The target is a phage protein from Streptococcus hyointestinalis.

Target sequence: MTNEEIEELLSHLKELVARDAFYTVLRGGRKVAIKNELIKKVVPSLKVSDFNKKELDYNGSGEYIFVFITQEGMKFYIKFKFVFNKGKEKVKFISFHYAELRNA

Starting antibody Fv, with VH and VL each numbered sequentially: VH: EVQLVESGGGLVQPGGSLRLSCAASGYTFSDYEIHWVRQAPGKGLEWIGGILPENGRTIFSPKFKGRFTISADTSKNTAYLQMNSLRAEDTAVYYCARTFLLRSFWYWGQGTLVTVSS VL: DIQMTQSPSSLSASVGDRVTITCRASSSDDNSIFHWYQQKPGKAPKLLIYSASRLKSGVPSRFSGSRSGTDFTLTISSLQPEDFATYYCQQLDYSSGISTFGQGTKVEIK

Backbone model:
Amino acid sequence: MTNEEIEELLSHLKELVARDAFYTVLRGGRKVAIKNELIKKVVPSLKVSDFNKKELDYNGSGEYIFVFITQEGMKFYIKFKFVFNKGKEKVKFISFHYAELRNA
Amino acid sequence: EVQLVESGGGLVQPGGSLRLSCAASGYTFSDYEIHWVRQAPGKGLEWIGGILPENGRTIFSPKFKGRFTISADTSKNTAYLQMNSLRAEDTAVYYCARTFLLRSFWYWGQGTLVTVSS
Amino acid sequence: DIQMTQSPSSLSASVGDRVTITCRASSSDDNSIFHWYQQKPGKAPKLLIYSASRLKSGVPSRFSGSRSGTDFTLTISSLQPEDFATYYCQQLDYSSGISTFGQGTKVEIK
Repeated sequence: MTNEEIEELLSHLKELVARDAFYTVLRGGRKVAIKNELIKKVVPSLKVSDFNKKELDYNGSGEYIFVFITQEGMKFYIKFKFVFNKGKEKVKFISFHYAELRNA
Repeated sequence: EVQLVESGGGLVQPGGSLRLSCAASGYTFSDYEIHWVRQAPGKGLEWIGGILPENGRTIFSPKFKGRFTISADTSKNTAYLQMNSLRAEDTAVYYCARTFLLRSFWYWGQGTLVTVSS
Repeated sequence: DIQMTQSPSSLSASVGDRVTITCRASSSDDNSIFHWYQQKPGKAPKLLIYSASRLKSGVPSRFSGSRSGTDFTLTISSLQPEDFATYYCQQLDYSSGISTFGQGTKVEIK
């Protein structure tokens, strides 16, 4: 992805999170629930340099999954996609957890 | 920078066939859908269909299914529009476009003119 | 099979005018999404607004989009000389990608 695309992606993500247009799921065997307050605190600080990768969704239907790993402060692994549900766009956070044990 | 360049337009007789190319650069070609949109002279935009090069899956407007096919060659970073049984009403500028957020058409080529003379 | 009606088909306006263009869908469901494009003569379209109201970065803030039921509106708050163009809405089914453009609205100098 280009830096311009990552900036647009972040702007879109931050706007949706600021409007509470998001939800979380438990994935990958993690048992720690991340509170919405923490999400709303961390997401605004995300930078282009925190971008890790873009993945195609598992079923390949034109959806993208985005991964960020925060580089400063407490390291977070953040994995999300945009979903369109009941006429409204939301962010689905697939993963949002402390990354210290997973940062390879 | 992301670039799309269409080629292969020209003059063709009714009933003929033509293959258009969309050469892509500046990004990972397989990861983004490429769509074809046409515009007859003085008319509006008309969506034809698209492809995800990663798995080759296509989608089509019902109007064009069966006459037109879409393919991609990931080794050449190129998508193709194969048009068969061409008619005068197929005369148009043909654009390719790449998707991004929410499947919006973020990047467009300059278009290539196809003229079907009767 | 969503049908789209874009109105007006053309309009004449002066620099500084407020311009409103409407796209009406016959219905919308959970997967329908709407985008707006600008096209100048001899040029490819360019994206202005995605997801009904999200302004693409770099597009002037005088452009805005909104939704009310099945009505989708593009507004130019104070028309500028570079805004004389044809505008298209796009409706798509987000999960399939099947798409339809509106017929277009030509904005001309009065």

Every structure and change in binding here is a prediction, not a measurement.

Should VH L102→T with VL Y94→F be considered a gain-of-binding candidate? The CDR-H3 leucine rests against target E89, and the CDR-L3 tyrosine against target F84.

Result: No, it is predicted to lose binding. No reliable pose emerges, so the cause is unclear.

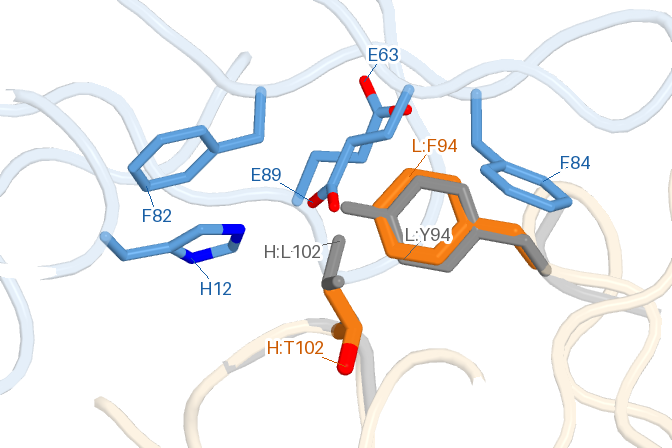
VH L102→T and VL Y94→F near target F84 and E89, with old side chains gray, new ones orange and target residues blue. The close-ups each come from a single predicted structure, whose polar contacts are dashed; the discussion ignores those that don't recur across predictions.

How is binding affected by VH L101→P with VH L102→P? These CDR-H3 leucines together cover target E8, L9, F82 and E89.

Result: Negatively, by prediction, and the pose is uncertain. Consecutive prolines may distort the loop while removing hydrophobic surface.

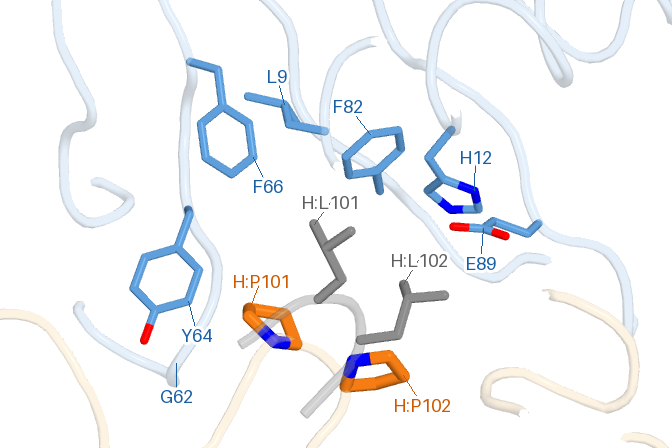
VH L101→P and L102→P laid onto the parent's pose, near target L9, F82 and E89.

If built, would VL S51→N with VL L55→I beat the parent sequence? In CDR-L2, the serine hydrogen-bonds to target E89 and the leucine grazes target E8.

Result: Probably not; it is predicted to fall far short. There is no dependable pose, though asparagine may fit poorly where the smaller serine bonds.

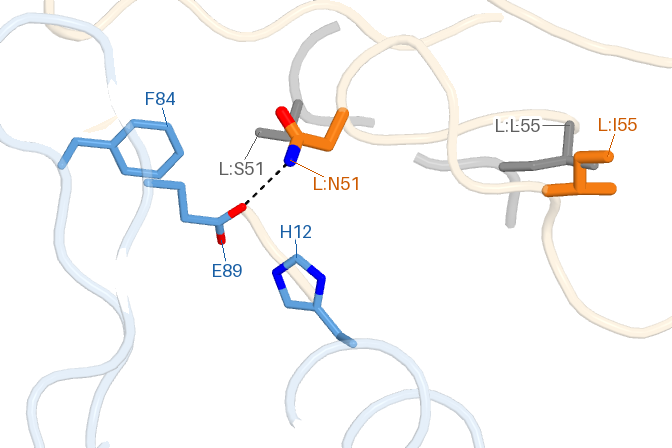
VL S51→N and L55→I near target H12, F84 and E89.

Do VH E54→K and VL S57→T amount to a gain in binding? The CDR-H2 glutamate leans on target L56, and the CDR-L2 serine's backbone hydrogen-bonds to target E8.

Result: Yes, predicted binding improves, and both edits enter the parent sequence. Both contacts persist, and threonine adds a second hydrogen bond to target E8, which may help anchor the helix. Meanwhile, VH D31 trades its salt bridge with target K54 for a backbone hydrogen bond.

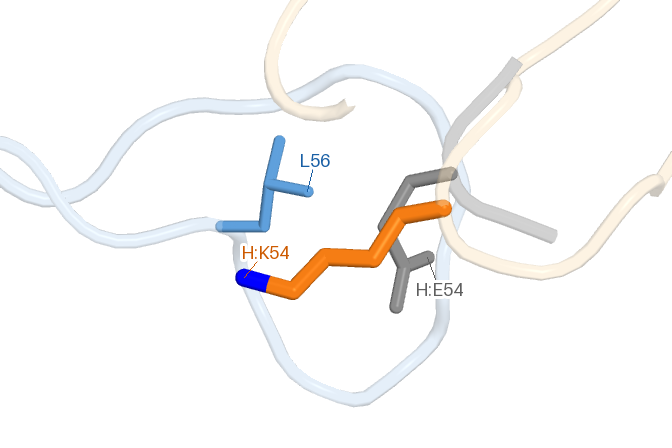
VH E54→K beside target L56.

How does binding respond to VH Y32→F with VH L52→Y? The CDR-H1 tyrosine lies against target K54 and Y64, and the CDR-H2 leucine against target L56.

Result: Positively, in the prediction, and both edits carry forward. The new residues keep those partners, while VH K54 leaves target L56. The larger ring at VH 52 may cover that strand's leucine better, but neither edit is tested alone.

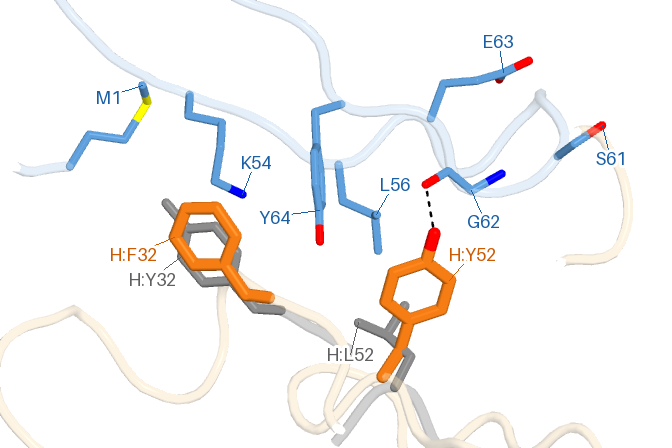
VH Y32→F and L52→Y near target K54, L56 and Y64.

Would a candidate with VH R57→L, VL N31→L and VL S95→G outbind the parent sequence? The CDR-H2 arginine skims target S61 and G62, the CDR-L1 asparagine hydrogen-bonds to target K86's backbone, and the CDR-L3 serine brushes target S61.

Result: Probably not; computed binding is far weaker. The pose is unresolved, but leucine's side chain cannot replace asparagine's hydrogen bond, which may contribute.

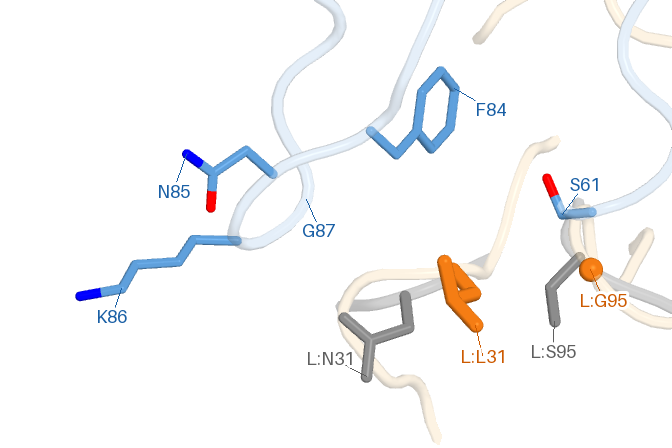
VL N31→L and S95→G near target S61 and K86.

Is VH L102→M with VL D30→L a gain-of-binding candidate? The leucine now touches target F82 and E89. The CDR-L1 aspartate meets target K86 and bonds backbone to backbone with target G87.

Result: No, predicted binding is about level, and the parent sequence stays. Methionine additionally reaches target H12, without evident benefit. VL L30 keeps both contacts, plausibly because neither needs a charge.

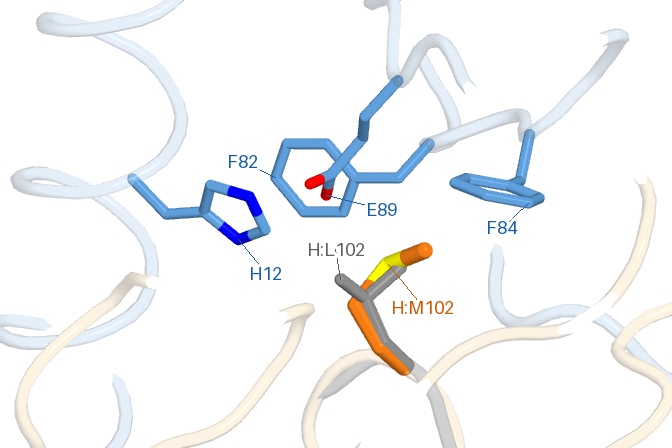
VH L102→M among target H12, F82, F84 and E89.

What happens to binding with VL D30→L and VL S95→Y? The aspartate adjoins target K86 and G87, while the serine only grazes target S61.

Result: Very little, by prediction, so neither edit is kept. Leucine preserves the loop contacts, tyrosine meets target E63 and hydrogen-bonds to target F84's backbone, and VL Y94 packs against target F82. The added contacts bring no apparent gain.

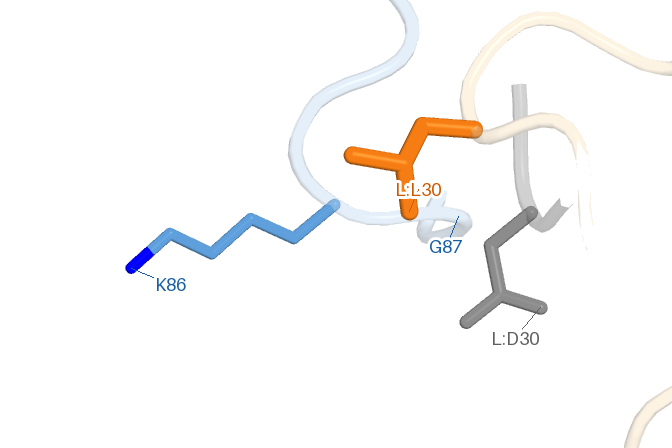
VL D30→L near target K86 and G87, with the old binder laid onto the new pose.

If built, would VL S32→R with VL S95→N beat the parent sequence? These CDR-L1 and CDR-L3 serines lightly touch target F84 and S61, respectively.

Result: Probably not; they are predicted to be even. Both replacements stay peripheral, with asparagine also skimming target E63, which likely explains the tie.

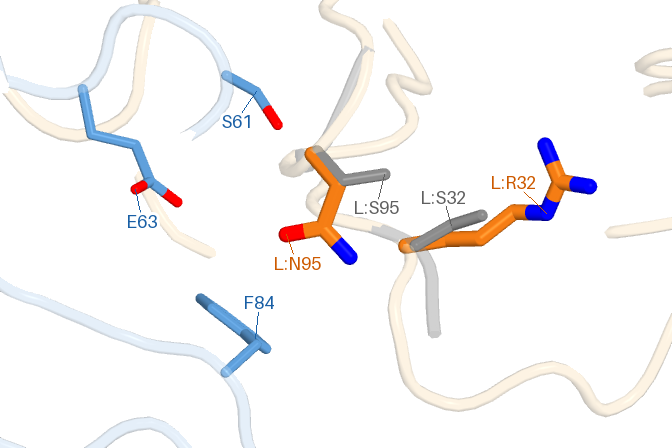
VL S32→R and S95→N near target S61, E63 and F84.

Should VH R103→F with VL I33→S count as a gain in binding? The CDR-H3 arginine hydrogen-bonds to target S61's backbone, and the CDR-L1 isoleucine presses on target F84.

Result: No, the predicted loss is large. Phenylalanine lies along target G62, E63 and Y64, and serine still meets target F84. However, arginine's bond disappears, as does one from VL Y94 to target F82's backbone. Lost bonds and thinner hydrophobic cover probably outweigh the new packing.

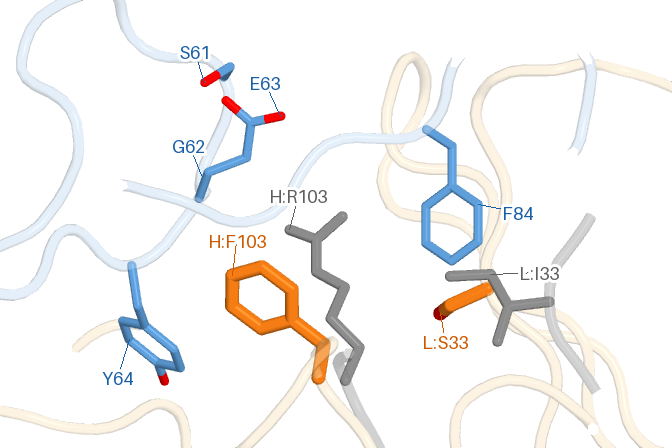
VH R103→F and VL I33→S near target S61, Y64 and F84.

How is binding affected by VL R54→I with VL Y94→F? The CDR-L2 arginine hydrogen-bonds to target H12 and forms a salt bridge with target E15. The tyrosine touches target E63 and F84 and bonds to target F82's backbone.

Result: Negatively, as modelled. Isoleucine still touches target H12, and phenylalanine meets target E63, V83 and F84, but all three polar links vanish. Either edit could be responsible.

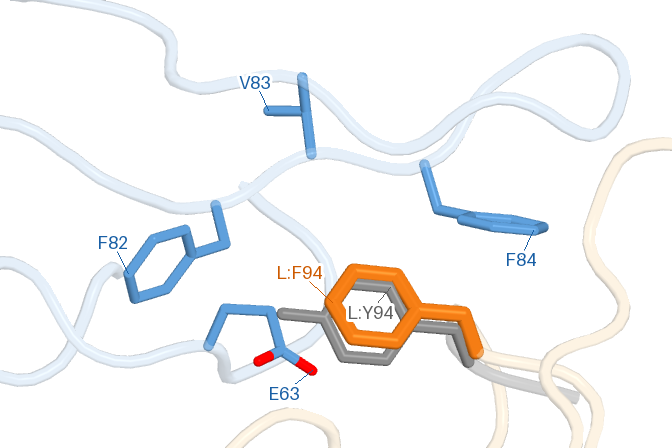
VL Y94→F near target E63, F82, V83 and F84.

Would VH K54→E, VH T99→D and VL S95→Y together outbind the parent sequence? The lysine grazes target Y58, the CDR-H3 threonine hydrogen-bonds to target Y64, and the serine brushes target S61.

Result: Most likely, yes; predicted binding improves, and all three edits carry forward. The restored glutamate hydrogen-bonds to target Y58, aspartate both bonds to and packs against target Y64, and VH Y52 gains a bond to target K54. VL Y95 stays marginal, and VL Y94 loses its bond to target F82. Carboxylates accept hydrogen bonds well from tyrosine hydroxyls, which may explain the gain.

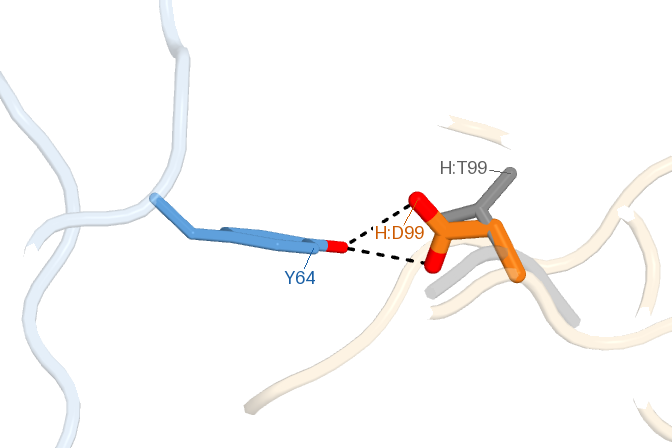
VH T99→D beside target Y64.

Is VH L102→M with VL R54→T a gain-of-binding candidate? The leucine rests on target E89. The arginine touches target H12, bonds to target S11's backbone and pairs with target E15.

Result: Yes, it is predicted to gain binding and becomes the parent sequence. Methionine spans target F82, F84 and E89, while threonine keeps only target H12, which VH L101 now reaches too. Closer packing may outweigh the lost salt bridge. Methionine brought no gain in its earlier pairing, so threonine or the changed surroundings may matter.

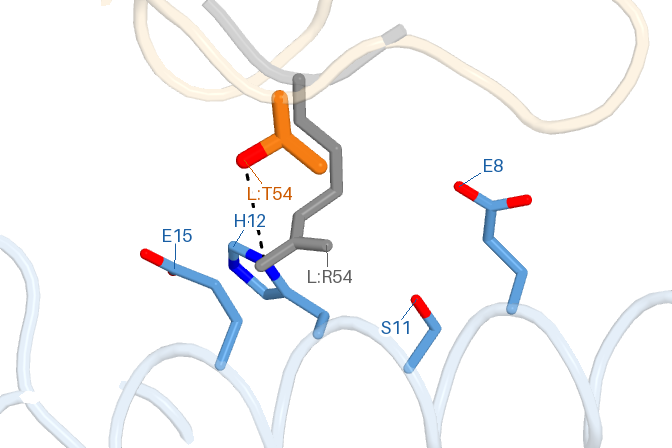
VL R54→T near target S11, H12 and E15.

How does binding respond to VH D31→I with VH R98→N? The CDR-H1 aspartate's backbone bonds to target K54, and the CDR-H3 arginine forms a salt bridge with target E5.

Result: Very negatively, by prediction. Isoleucine keeps the backbone bond, but asparagine makes no lasting contact, VH Y107 lets go of target E5, and VH Y52 loses its bond to target K54. Releasing that helix glutamate is a likely cause.

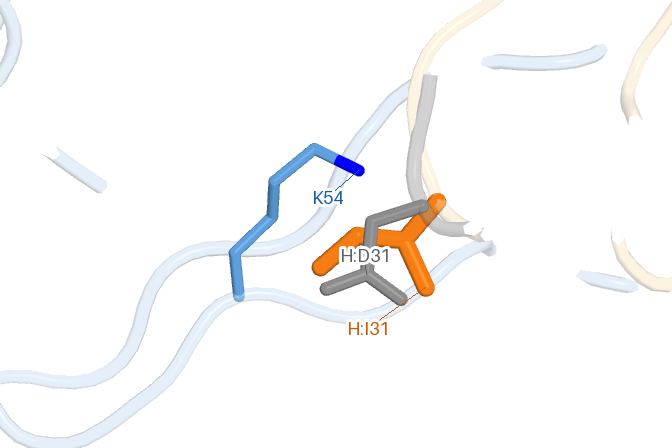
VH D31→I beside target K54.

If built, would VL D30→L with VL S32→I beat the parent sequence? The aspartate meets target K86 and G87, and the serine skims target F84.

Result: Probably not; expected binding is about equal. The contacts are unchanged, suggesting that the added hydrophobic surface finds little to cover.

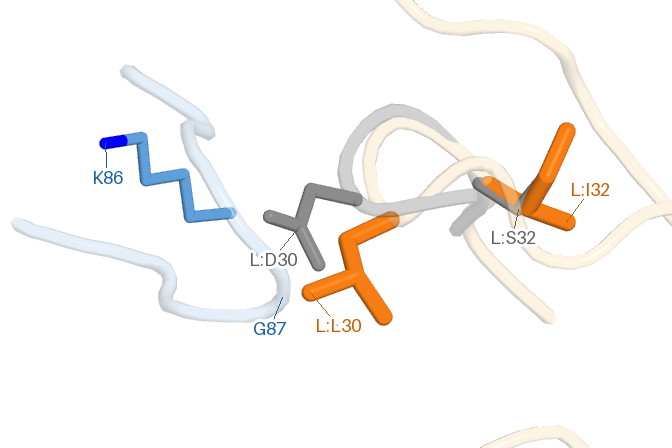
VL D30→L and S32→I with target K86 and G87.

Do VL S32→I and VL S53→T amount to a gain in binding? The first serine grazes target F84, and the second, in CDR-L2, has no consistent target partner.

Result: No, the predicted effect is neutral. Neither replacement adds a contact, probably because both sit too far out.

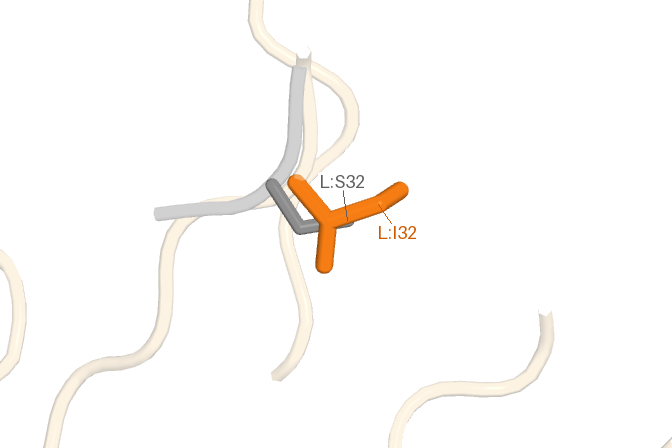
VL S32→I, with no target residue close enough to draw.

What happens to binding with VL D30→L and VL F34→L? The aspartate adjoins target K86 and G87, while the CDR-L1 phenylalanine has no stable hold on the target.

Result: Essentially nothing, as computed. VL L30 retains both contacts and VL L34 gains none, consistent with the tie.

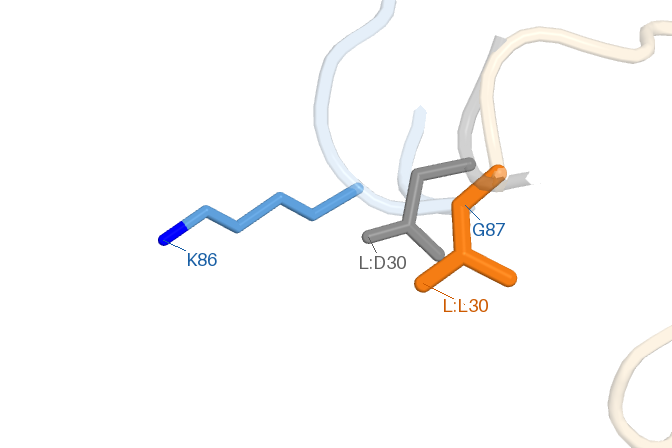
VL D30→L beside target K86 and G87.

Would VL D30→G with VL T54→R outbind the parent sequence? The aspartate contacts target K86 and G87, and the threonine rests on target H12.

Result: Probably not; it is predicted to fall short. Arginine keeps target H12 and regains the salt bridge to target E15, while glycine keeps the backbone bond but loses target K86. That lost packing, a looser loop or arginine's bulk could be responsible.

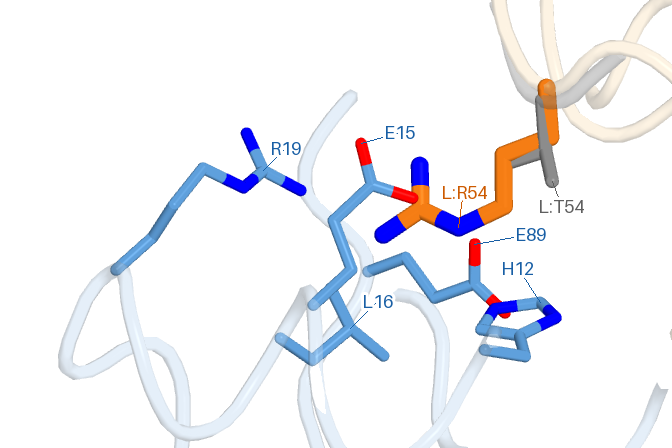
VL T54→R near target H12 and E15.

The best design overall is the candidate that adds VH L102→M and VL R54→T. It also carries VH Y32→F, L52→Y and T99→D, plus VL S57→T and S95→Y. It is predicted to bind far better than the start, with a confidently modelled interface.

Final sequence: VH: EVQLVESGGGLVQPGGSLRLSCAASGYTFSDFEIHWVRQAPGKGLEWIGGIYPENGRTIFSPKFKGRFTISADTSKNTAYLQMNSLRAEDTAVYYCARDFLMRSFWYWGQGTLVTVSS VL: DIQMTQSPSSLSASVGDRVTITCRASSSDDNSIFHWYQQKPGKAPKLLIYSASTLKTGVPSRFSGSRSGTDFTLTISSLQPEDFATYYCQQLDYYSGISTFGQGTKVEIK

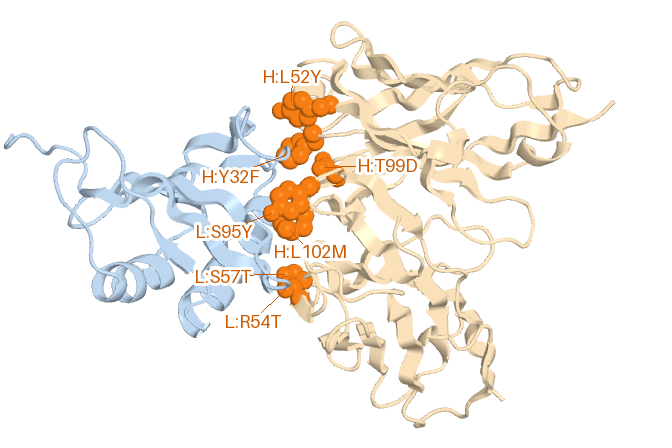
The final complex, with the target pale blue, the binder pale orange and side chains that differ from the start as orange spheres.

What does this target want? Because the edits come in groups, individual preferences are inferences. The predictions favor a hydrophobic CDR-H3 center, with VH F100, L101 and M102 covering target L9, F66, F82 and F84. Aromatics at VH 32 and 52 flank it on target Y64 and L56, while VL I33 and Y94 cover target F84.

Around that center, they favor well-placed polar partners: VH R98 and Y107 for target E5, VL Y50 and T57 for target E8, VL S51 for target E89, and VH R103 for target S61's backbone. Acids at VH 54 and 99 appear to suit target Y58 and Y64, and a compact threonine at VL 54 suits target H12.

The predictions disfavor candidates that put prolines in the CDR-H3 center or remove the polar side chains of VH R98, VH R103, VL N31 or VL S51. Both candidates lacking VL Y94's hydroxyl also fare worse. Leucine at VL 30 and larger residues at VL 32 are tolerated, but offer no predicted gain.